A tyrosine on a β-strand sits at the heart of this site, with an arginine and a second tyrosine for neighbours and acidic residues scattered over the surrounding loops and helix. The target is a bacterial STAS/SEC14 domain-containing protein, and the binder is a nanobody. Nothing here is measured in a lab: the structures and the effect of each replacement are all computed.

Target: MMKEELVRIDKSKNRIYLYLEGFMDVDRARKLHDAYKEAISQCTPGFTVVTFAEDYKPGTPEVQELLRKMAKMAEHAGCRKVARVVGKTPLGGMQINRIVKSQATYPSRHFATAEEADAYLDSGEDE

Starting nanobody: QVQLVESGGGLVQPGRSLRLSCAASGYISSLYIMAWYRQAPGKQRELVASIFNPDFIDYADSVKGRFTISRDNGKNTVYLQMNSLKPEDTAVYYCNVRGLGYWGQGTQVTVSS

This is the structural model for those sequences.
């Protein structure tokens, strides 16, 4: 079975890259959740995450609950901060933030480009 | 904003080769994963191959050993080299950048004797 390309790890940076799609059904969201759990297990506390969410659209309540569980997992595993790539219009990132904000205290910020997100996480700043 | 244009499809005999290209109209960061999908008439669209870099590539089982994906970040282009083509490979082939939600118009590949 071909792997879904939803998650990538850069161990040298202790960083996870999440590739969100627009509308996800529950099965897709469960695969994403499980892939993220596996990726976290390969990182150490203090890891960072880039989330590609330019095309993201909110899903069903069950999909949103899976996103909340993902944020909670990252918090418990010691995630330091998250950068979301939202392109020119931040609506998708705002929806993700709304969905997950009660589940985690790590900082998260939105960026137009992947390079800006990576640089923010490389800087060591806690904002 | 970024448009994806597939090319290189055509009608070929079984056993022959084609090379597909997907050119982006603007910059695509090397941090994205790029992929080829295909859709045969009456079937669901399926993932064929994806690439982040040469060390992070996936293929569908049905094309392993016959197809090769590659990317040239300097040209904002991804390629699919398709060798030993079979009638079962007949489909419209689309490229996609994971997370951006844009698809090209596709390029038809027809493998027929």
């Amino acid at each position: 079975m071909m792997k879904e390309e939803l998650v990538r790890i850069d161990k040298s940076k202790n960083r996870i890259y999440l590739y969100l799609e627009g509308f996800m059904d529950v099965d897709r969201a469960r695969k994403l959740h499980d892939a993220y759990k596996e990726a976290i297990s390969q990182c150490t506390p203090g890891f960072t995450v880039v989330t590609f969410a330019e095309d993201y659209k909110p899903g069903t309540p069950e999909v949103q609950e899976l996103l909340r569980k993902m944020a909670k997992m990252a918090e418990h595993a010691g995630c330091r901060k998250v950068a979301r790539v939202v392109g020119k219009t931040p609506l998708g990132g705002m929806q993700i933030n709304r969905i997950v904000k009660s589940q985690a205290t790590y900082p998260s910020r939105h960026f137009a480009t992947a390079e800006e997100a990576d640089a923010y996480l490389d800087s060591g700043e806690d904002e | 904003q970024v448009q994806l244009v597939e090319s290189g499809g055509g009608l070929v005999q079984p056993g022959r080769s084609l090379r597909l290209s997907c050119a982006a109209s603007g910059y695509i960061s090397s941090l994205y994963i790029m992929a080829w999908y295909r859709q045969a008439p009456g079937k669901q669209r399926e993932l064929v191959a994806s690439i982040f870099n040469p060390d992070f590539i996936d293929y569908a089982d049905s094309v392993k050993g016959r197809f090769t994906i590659s990317r040239d970040n300097g040209k904002n282009t991804v390629y699919l080299q398709m060798n030993s083509l079979k009638p079962e490979d007949t489909a419209v082939y689309y490229c996609n950048v994971r997370g951006l939600g844009y698809w090209g118009q596709g390029t038809q590949v027809t493998v027929s004797s």

Numbering is sequential along each chain, with no antibody scheme. In the starting model, the binder's CDR1 covers that central tyrosine, target Y19, and reaches the helix carrying A114, E115 and D118. CDR2 lies against target E5 and R8, CDR3 meets target E21 and E54, and the framework touches the target's N-terminus. Each candidate makes one replacement in the running best, which to begin with is this design.

After S29→A, the binder is predicted to hold the target more loosely than the running best does. S29, in CDR1, hydrogen-bonds to target E115 on the helix. Alanine lacks the hydroxyl for that bond, which is the likely cost, although the variant cannot be placed reliably enough to check. Serine stays.

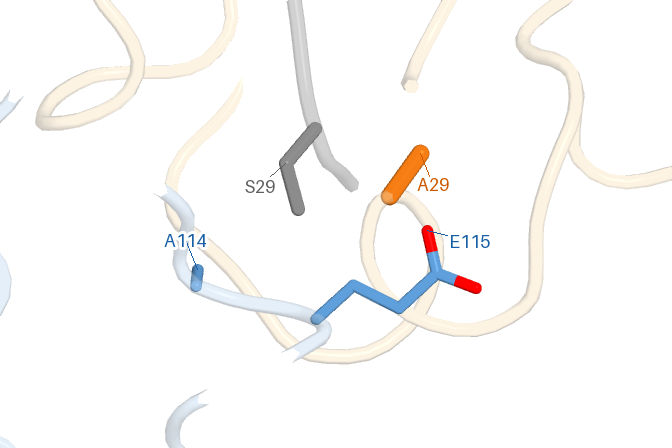
S29→A beside target A114 and E115, with the old side chain in gray, the new one in orange and target residues in blue. These views use one predicted model apiece and draw its polar contacts as dashes; some don't hold up in repeat predictions, and the text doesn't count them.

The predicted binding call for L100→K is a gain. In CDR3, the leucine rests against target E54, a greasy side chain beside a loop carboxylate. Lysine keeps that contact and adds a salt bridge to the same residue, which probably accounts for the improvement. Elsewhere, binder D58 no longer sits close to the like charge of target E5. K100 is carried forward.

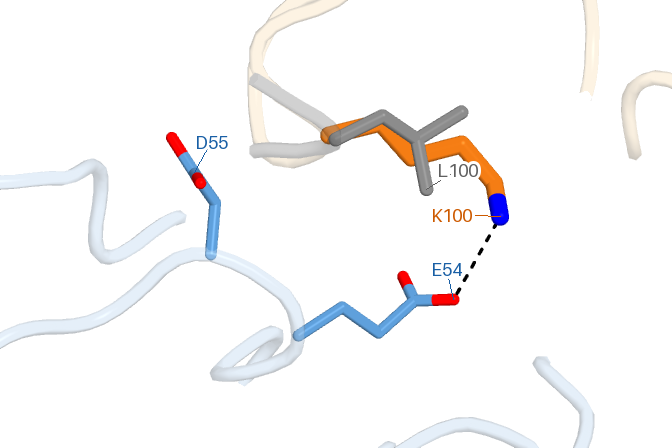
L100→K with target E54 and D55.

Y32→F sharply weakens predicted binding. In the running best, this CDR1 tyrosine lies against target F52 and A114 and hydrogen-bonds to target E54. Phenylalanine keeps the ring and gives up only the hydroxyl, yet the complex no longer settles into a trustworthy arrangement. I infer that the hydroxyl matters a good deal, and Y32 is kept.

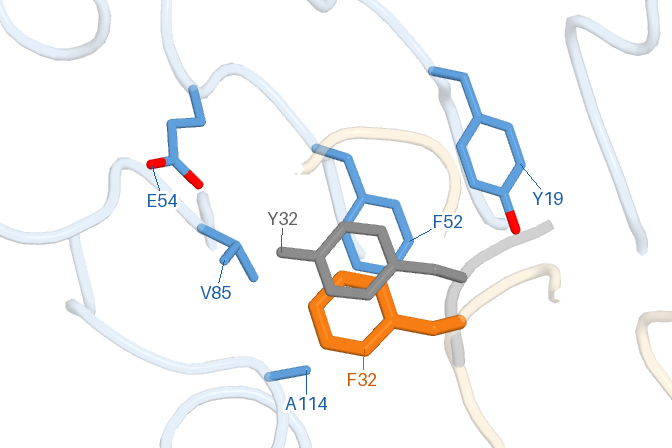
Y32→F among target Y19, F52, E54, V85 and A114.

Here's how the D58→E candidate comes out: it is expected to bind the target about the same. The CDR2 aspartate leans on target M2, whereas the longer glutamate only grazes target K3 and R8. With the charge unchanged, the extra reach seems to buy nothing, and the running best keeps D58.

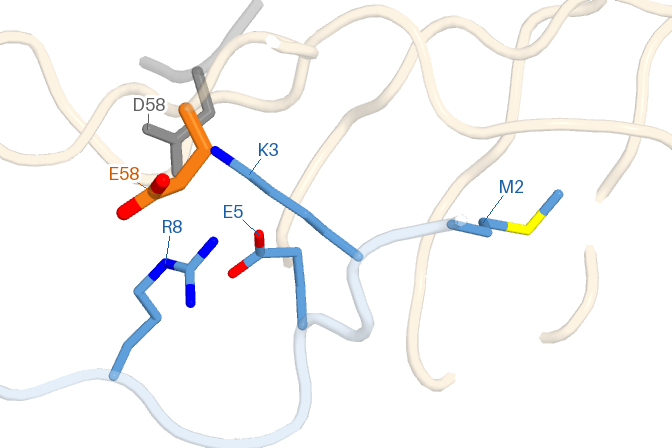
D58→E near target M2, K3, E5 and R8.

After L31→Y, the modelled grip on the target is far looser than that of the running best. L31, in CDR1, fits between target Y17 on the sheet and A114 and D118 on the helix, while its backbone hydrogen-bonds to target Y19. The variant has no dependable placement to inspect, but a long, rigid ring may well be too much for a space that suits a branched aliphatic group. Leucine stays.

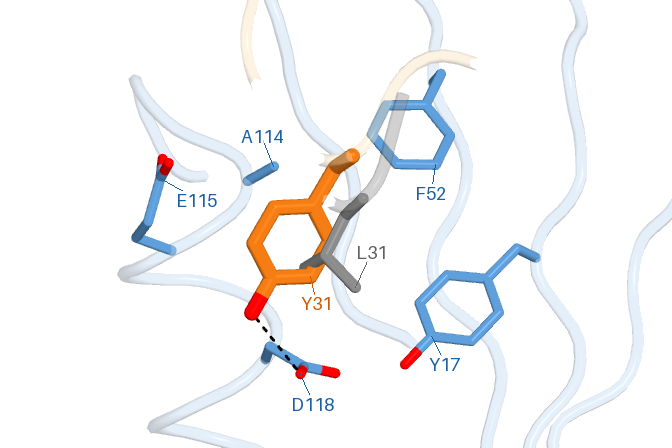
L31→Y with target Y17, F52, A114, E115 and D118.

For F56→H, the computed call is a gain in binding. The CDR2 phenylalanine lies against target R8, while histidine merely brushes target I9. A smaller, more polar ring may be more comfortable at this edge of the interface, but the contacts don't really explain the improvement. H56 joins K100 in the running best.

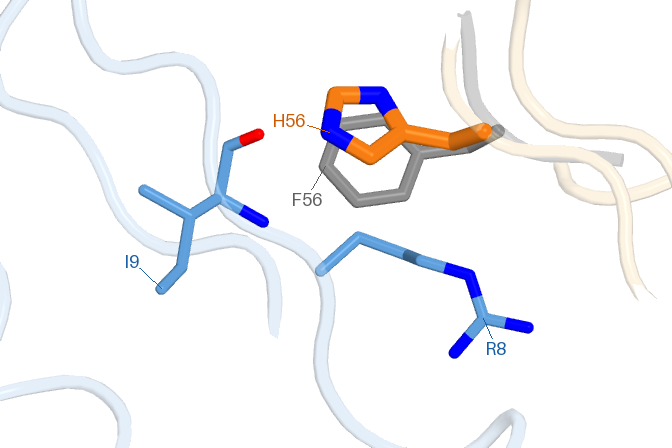
F56→H beside target R8 and I9.

G99→H is predicted to weaken binding severely. This CDR3 glycine hydrogen-bonds through its backbone to target E21, and with histidine there the binder finds no convincing position. Glycine lets a main chain approach closely and bend in ways other residues resist, so a bulky side chain could spoil either property. G99 is retained.

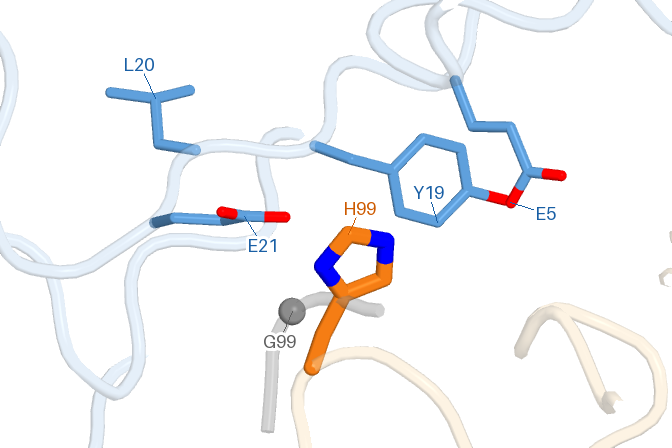
G99→H with target E5, Y19, L20 and E21.

As for the F52→N candidate, it is expected to bind the target worse. The binder's F52, in CDR2, lies against target R8 and Y17. Asparagine stays on R8 and hydrogen-bonds to it, but leaves Y17. Binder H56 gains contact with R8, and binder R98 bonds to the backbone of target E5; meanwhile binder I33 loses R8, and D58 loses the salt bridge it has by now formed with that arginine. The new polar bonds apparently don't repay the loss of the ring and the reshuffling around R8, so the replacement is dropped.

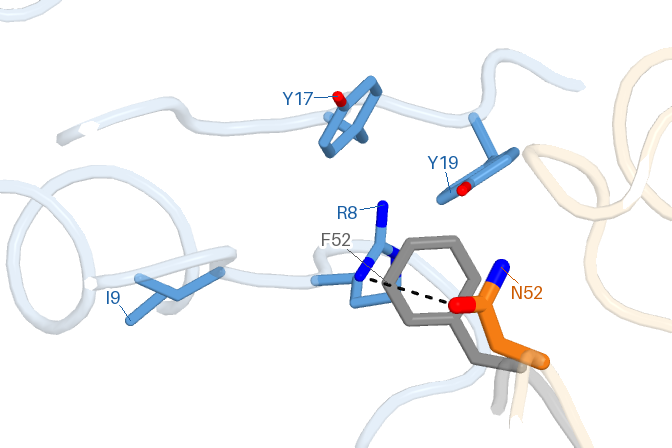
Binder F52→N with target R8, I9, Y17 and Y19.

After Y27→F, the binder should hold on about as tightly as the running best, by prediction. The CDR1 tyrosine both rests on target E115 and hydrogen-bonds to it. Phenylalanine keeps only the packing, and binder H56 picks up contact with target R8. This hydroxyl looks dispensable, unlike that of binder Y32, perhaps because S29 can also bond to E115. With nothing gained, Y27 stays.

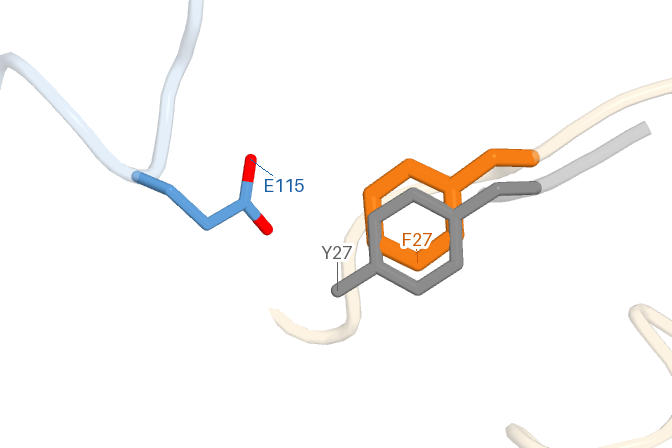
Y27→F against target E115.

The predicted call for G99→R is a large loss. A positive charge might seem a natural partner for target E21, but the glycine binds that residue through its backbone, and the arginine variant yields no reliable complex. As with histidine, the trouble is probably having a large side chain here at all. Glycine remains.

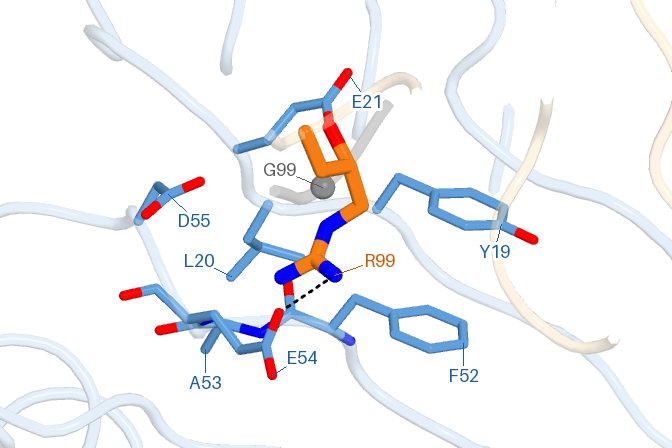
G99→R with target Y19, L20, E21, F52, A53, E54 and D55.

F52→W improves predicted binding. Where the binder's phenylalanine touches target R8 and Y17, tryptophan keeps both, extends over I9 and D10, and hydrogen-bonds to Y19. The indole offers a broader flat face and an NH donor, a good match for strands displaying arginine and tyrosines. Taken with the asparagine result, this suggests that the position rewards aromatic surface, with a hydrogen bond useful on top of it. W52 is carried forward.

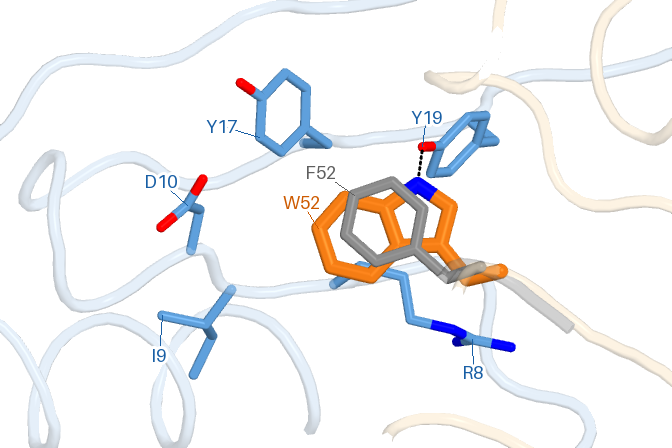
Binder F52→W with target R8, I9, D10, Y17 and Y19.

Here's the story for G99→H, now made alongside W52: it is predicted to bind the target far worse. This time there is an arrangement to examine. Histidine presses against target Y19 and E21 and bonds to the backbone of target E5, but the glycine's backbone bond to E21 is gone. Binder R98 also loses its salt bridge to E21 and its contact with target L6, and binder D58 comes close to the like charge of E5. The side chain seems to win its own contacts by dislodging CDR3 from E21, so G99 stays.

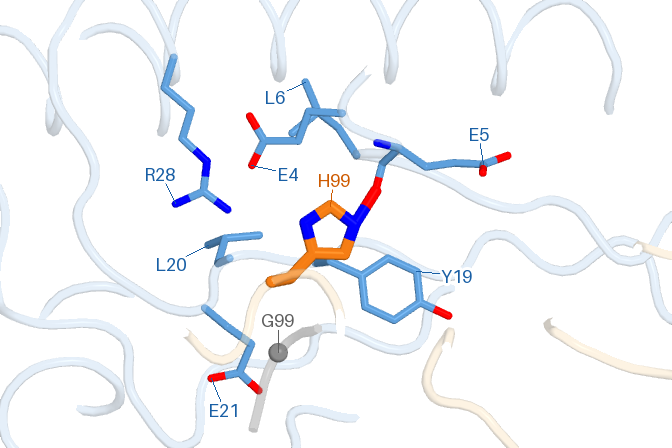
G99→H with target E4, E5, L6, Y19, L20, E21 and R28.

After I33→H, the binder is expected to hold the target much more loosely than the running best does. I33, in CDR1, sits against target R8 and Y19, and histidine keeps both while adding a hydrogen bond to R8. The neighbours shift, however: binder W52 comes off target I9 and D10, and binder R98 off target L6. Binder Y32 gains packing with target E54, while binder D58 moves against the negatively charged target E5. A compact nonpolar residue probably lets the surrounding side chains seat better, and isoleucine is kept.

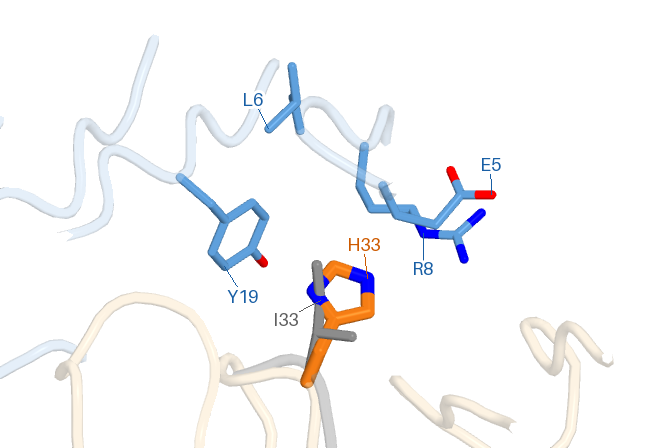
I33→H with target E5, L6, R8 and Y19.

The computed binding call for Y32→Q is a heavy loss. Glutamine still touches target F52 but does not reproduce the tyrosine's hydrogen bond to target E54. Binder W52 also lets go of target D10, R98 of target L6, and G99 of target E21. A flexible amide seems unable to stand in for a hydroxyl held on a rigid ring, and the running best is unchanged.

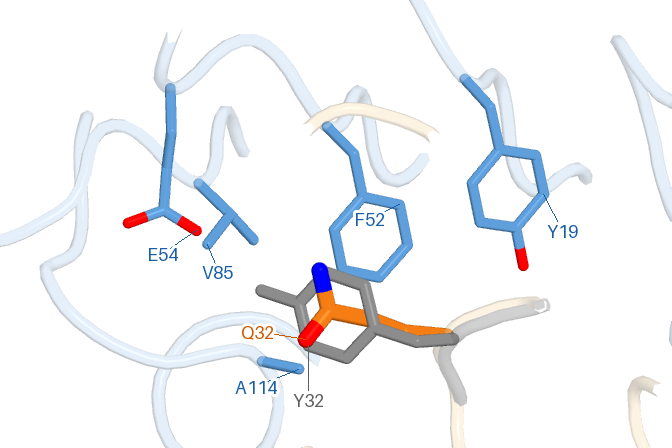
Y32→Q among target Y19, F52, E54, V85 and A114.

G101→N weakens binding in the prediction. The CDR3 glycine just skims target D55, and asparagine makes no lasting contact with the target. Binder K100 gains a salt bridge to D55, but R98 and G99 both lose their bonds to target E21, R98 ends up near the like charge of target R8, and binder W52 leaves target D10. The glycine probably serves the shape of the loop more than any direct contact, and it stays.

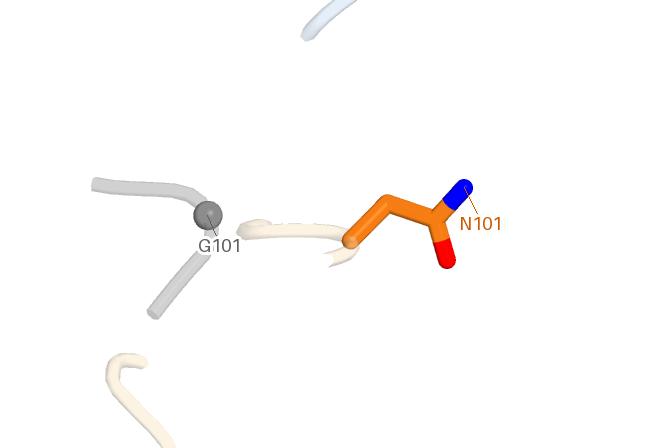
G101→N, with the old binder laid onto the new pose and no target residue close enough to be drawn.

With the Y32→G candidate, the upshot is that it is predicted to bind the target far worse. Glycine removes both the ring that meets target F52 and the hydroxyl that bonds to target E54, and it may loosen CDR1 as well. No credible placement emerges, and the tyrosine is kept.

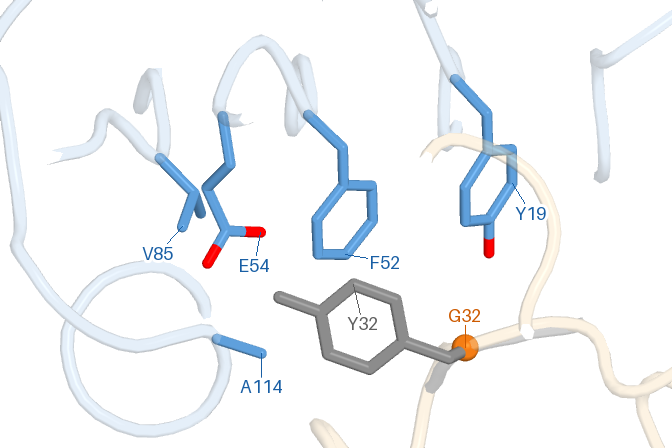
Y32→G, with the variant laid onto the earlier design's pose, among target Y19, F52, E54, V85 and A114.

After Y32→R, the predicted hold on the target is far looser than the running best's. Arginine keeps the contact with target F52 and turns the hydrogen bond to target E54 into a salt bridge, while binder R98 loses target L6. Those contacts alone don't explain so large a drop. Given the phenylalanine, glutamine and glycine results, I infer that the site needs tyrosine's particular combination of ring and hydroxyl, so Y32 stays.

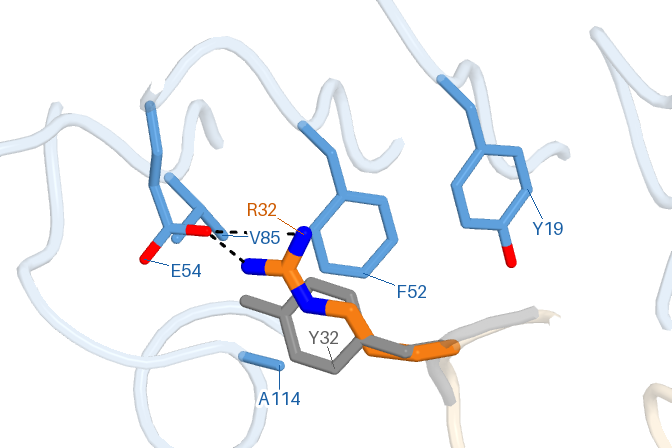
Y32→R among target Y19, F52, E54, V85 and A114.

The best design overall carries L100→K, F56→H and F52→W. It is predicted to bind far better than the starting nanobody, though its modelled interface is only moderately certain.

Final nanobody: QVQLVESGGGLVQPGRSLRLSCAASGYISSLYIMAWYRQAPGKQRELVASIWNPDHIDYADSVKGRFTISRDNGKNTVYLQMNSLKPEDTAVYYCNVRGKGYWGQGTQVTVSS

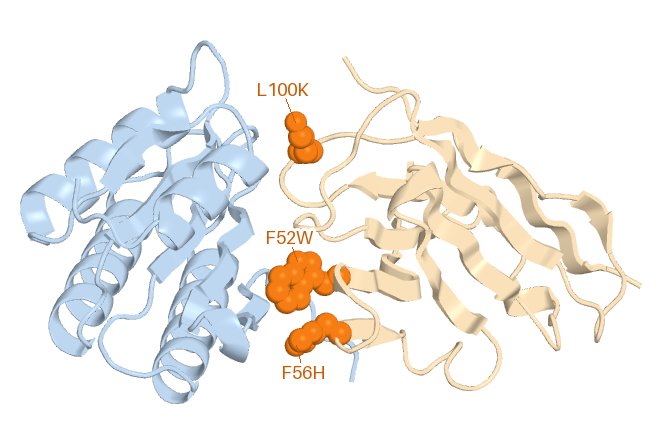
The whole final complex, with the target in pale blue, the binder in pale orange and the side chains that differ from the start as orange spheres.

For this target, the predictions favor aromatic and aliphatic side chains over the strands and well-placed polar groups around them. In the binder's CDR1, that means leucine at 31 between target Y17 and the helix, tyrosine at 32 linking target F52 and E54, isoleucine at 33 on target R8 and Y19, and serine at 29 for target E115; tyrosine or phenylalanine serves at 27. In CDR2, they favor tryptophan at 52, spanning target R8 to Y19, and histidine over phenylalanine at 56, with either acidic residue tolerated at 58 in the background tested. In CDR3, they favor positive charges facing the acidic loops, R98 at target E21 and K100 at target E54, with glycines at 99 and 101.

The things to avoid, by the same predictions, are bulk at binder positions 31 and 99, a polar ring at 33, a small side chain at 52, and giving up the tyrosine at 32. A new hydrogen bond or salt bridge is unlikely to pay if it costs the packing across the strands or the hold of CDR3 on target E21.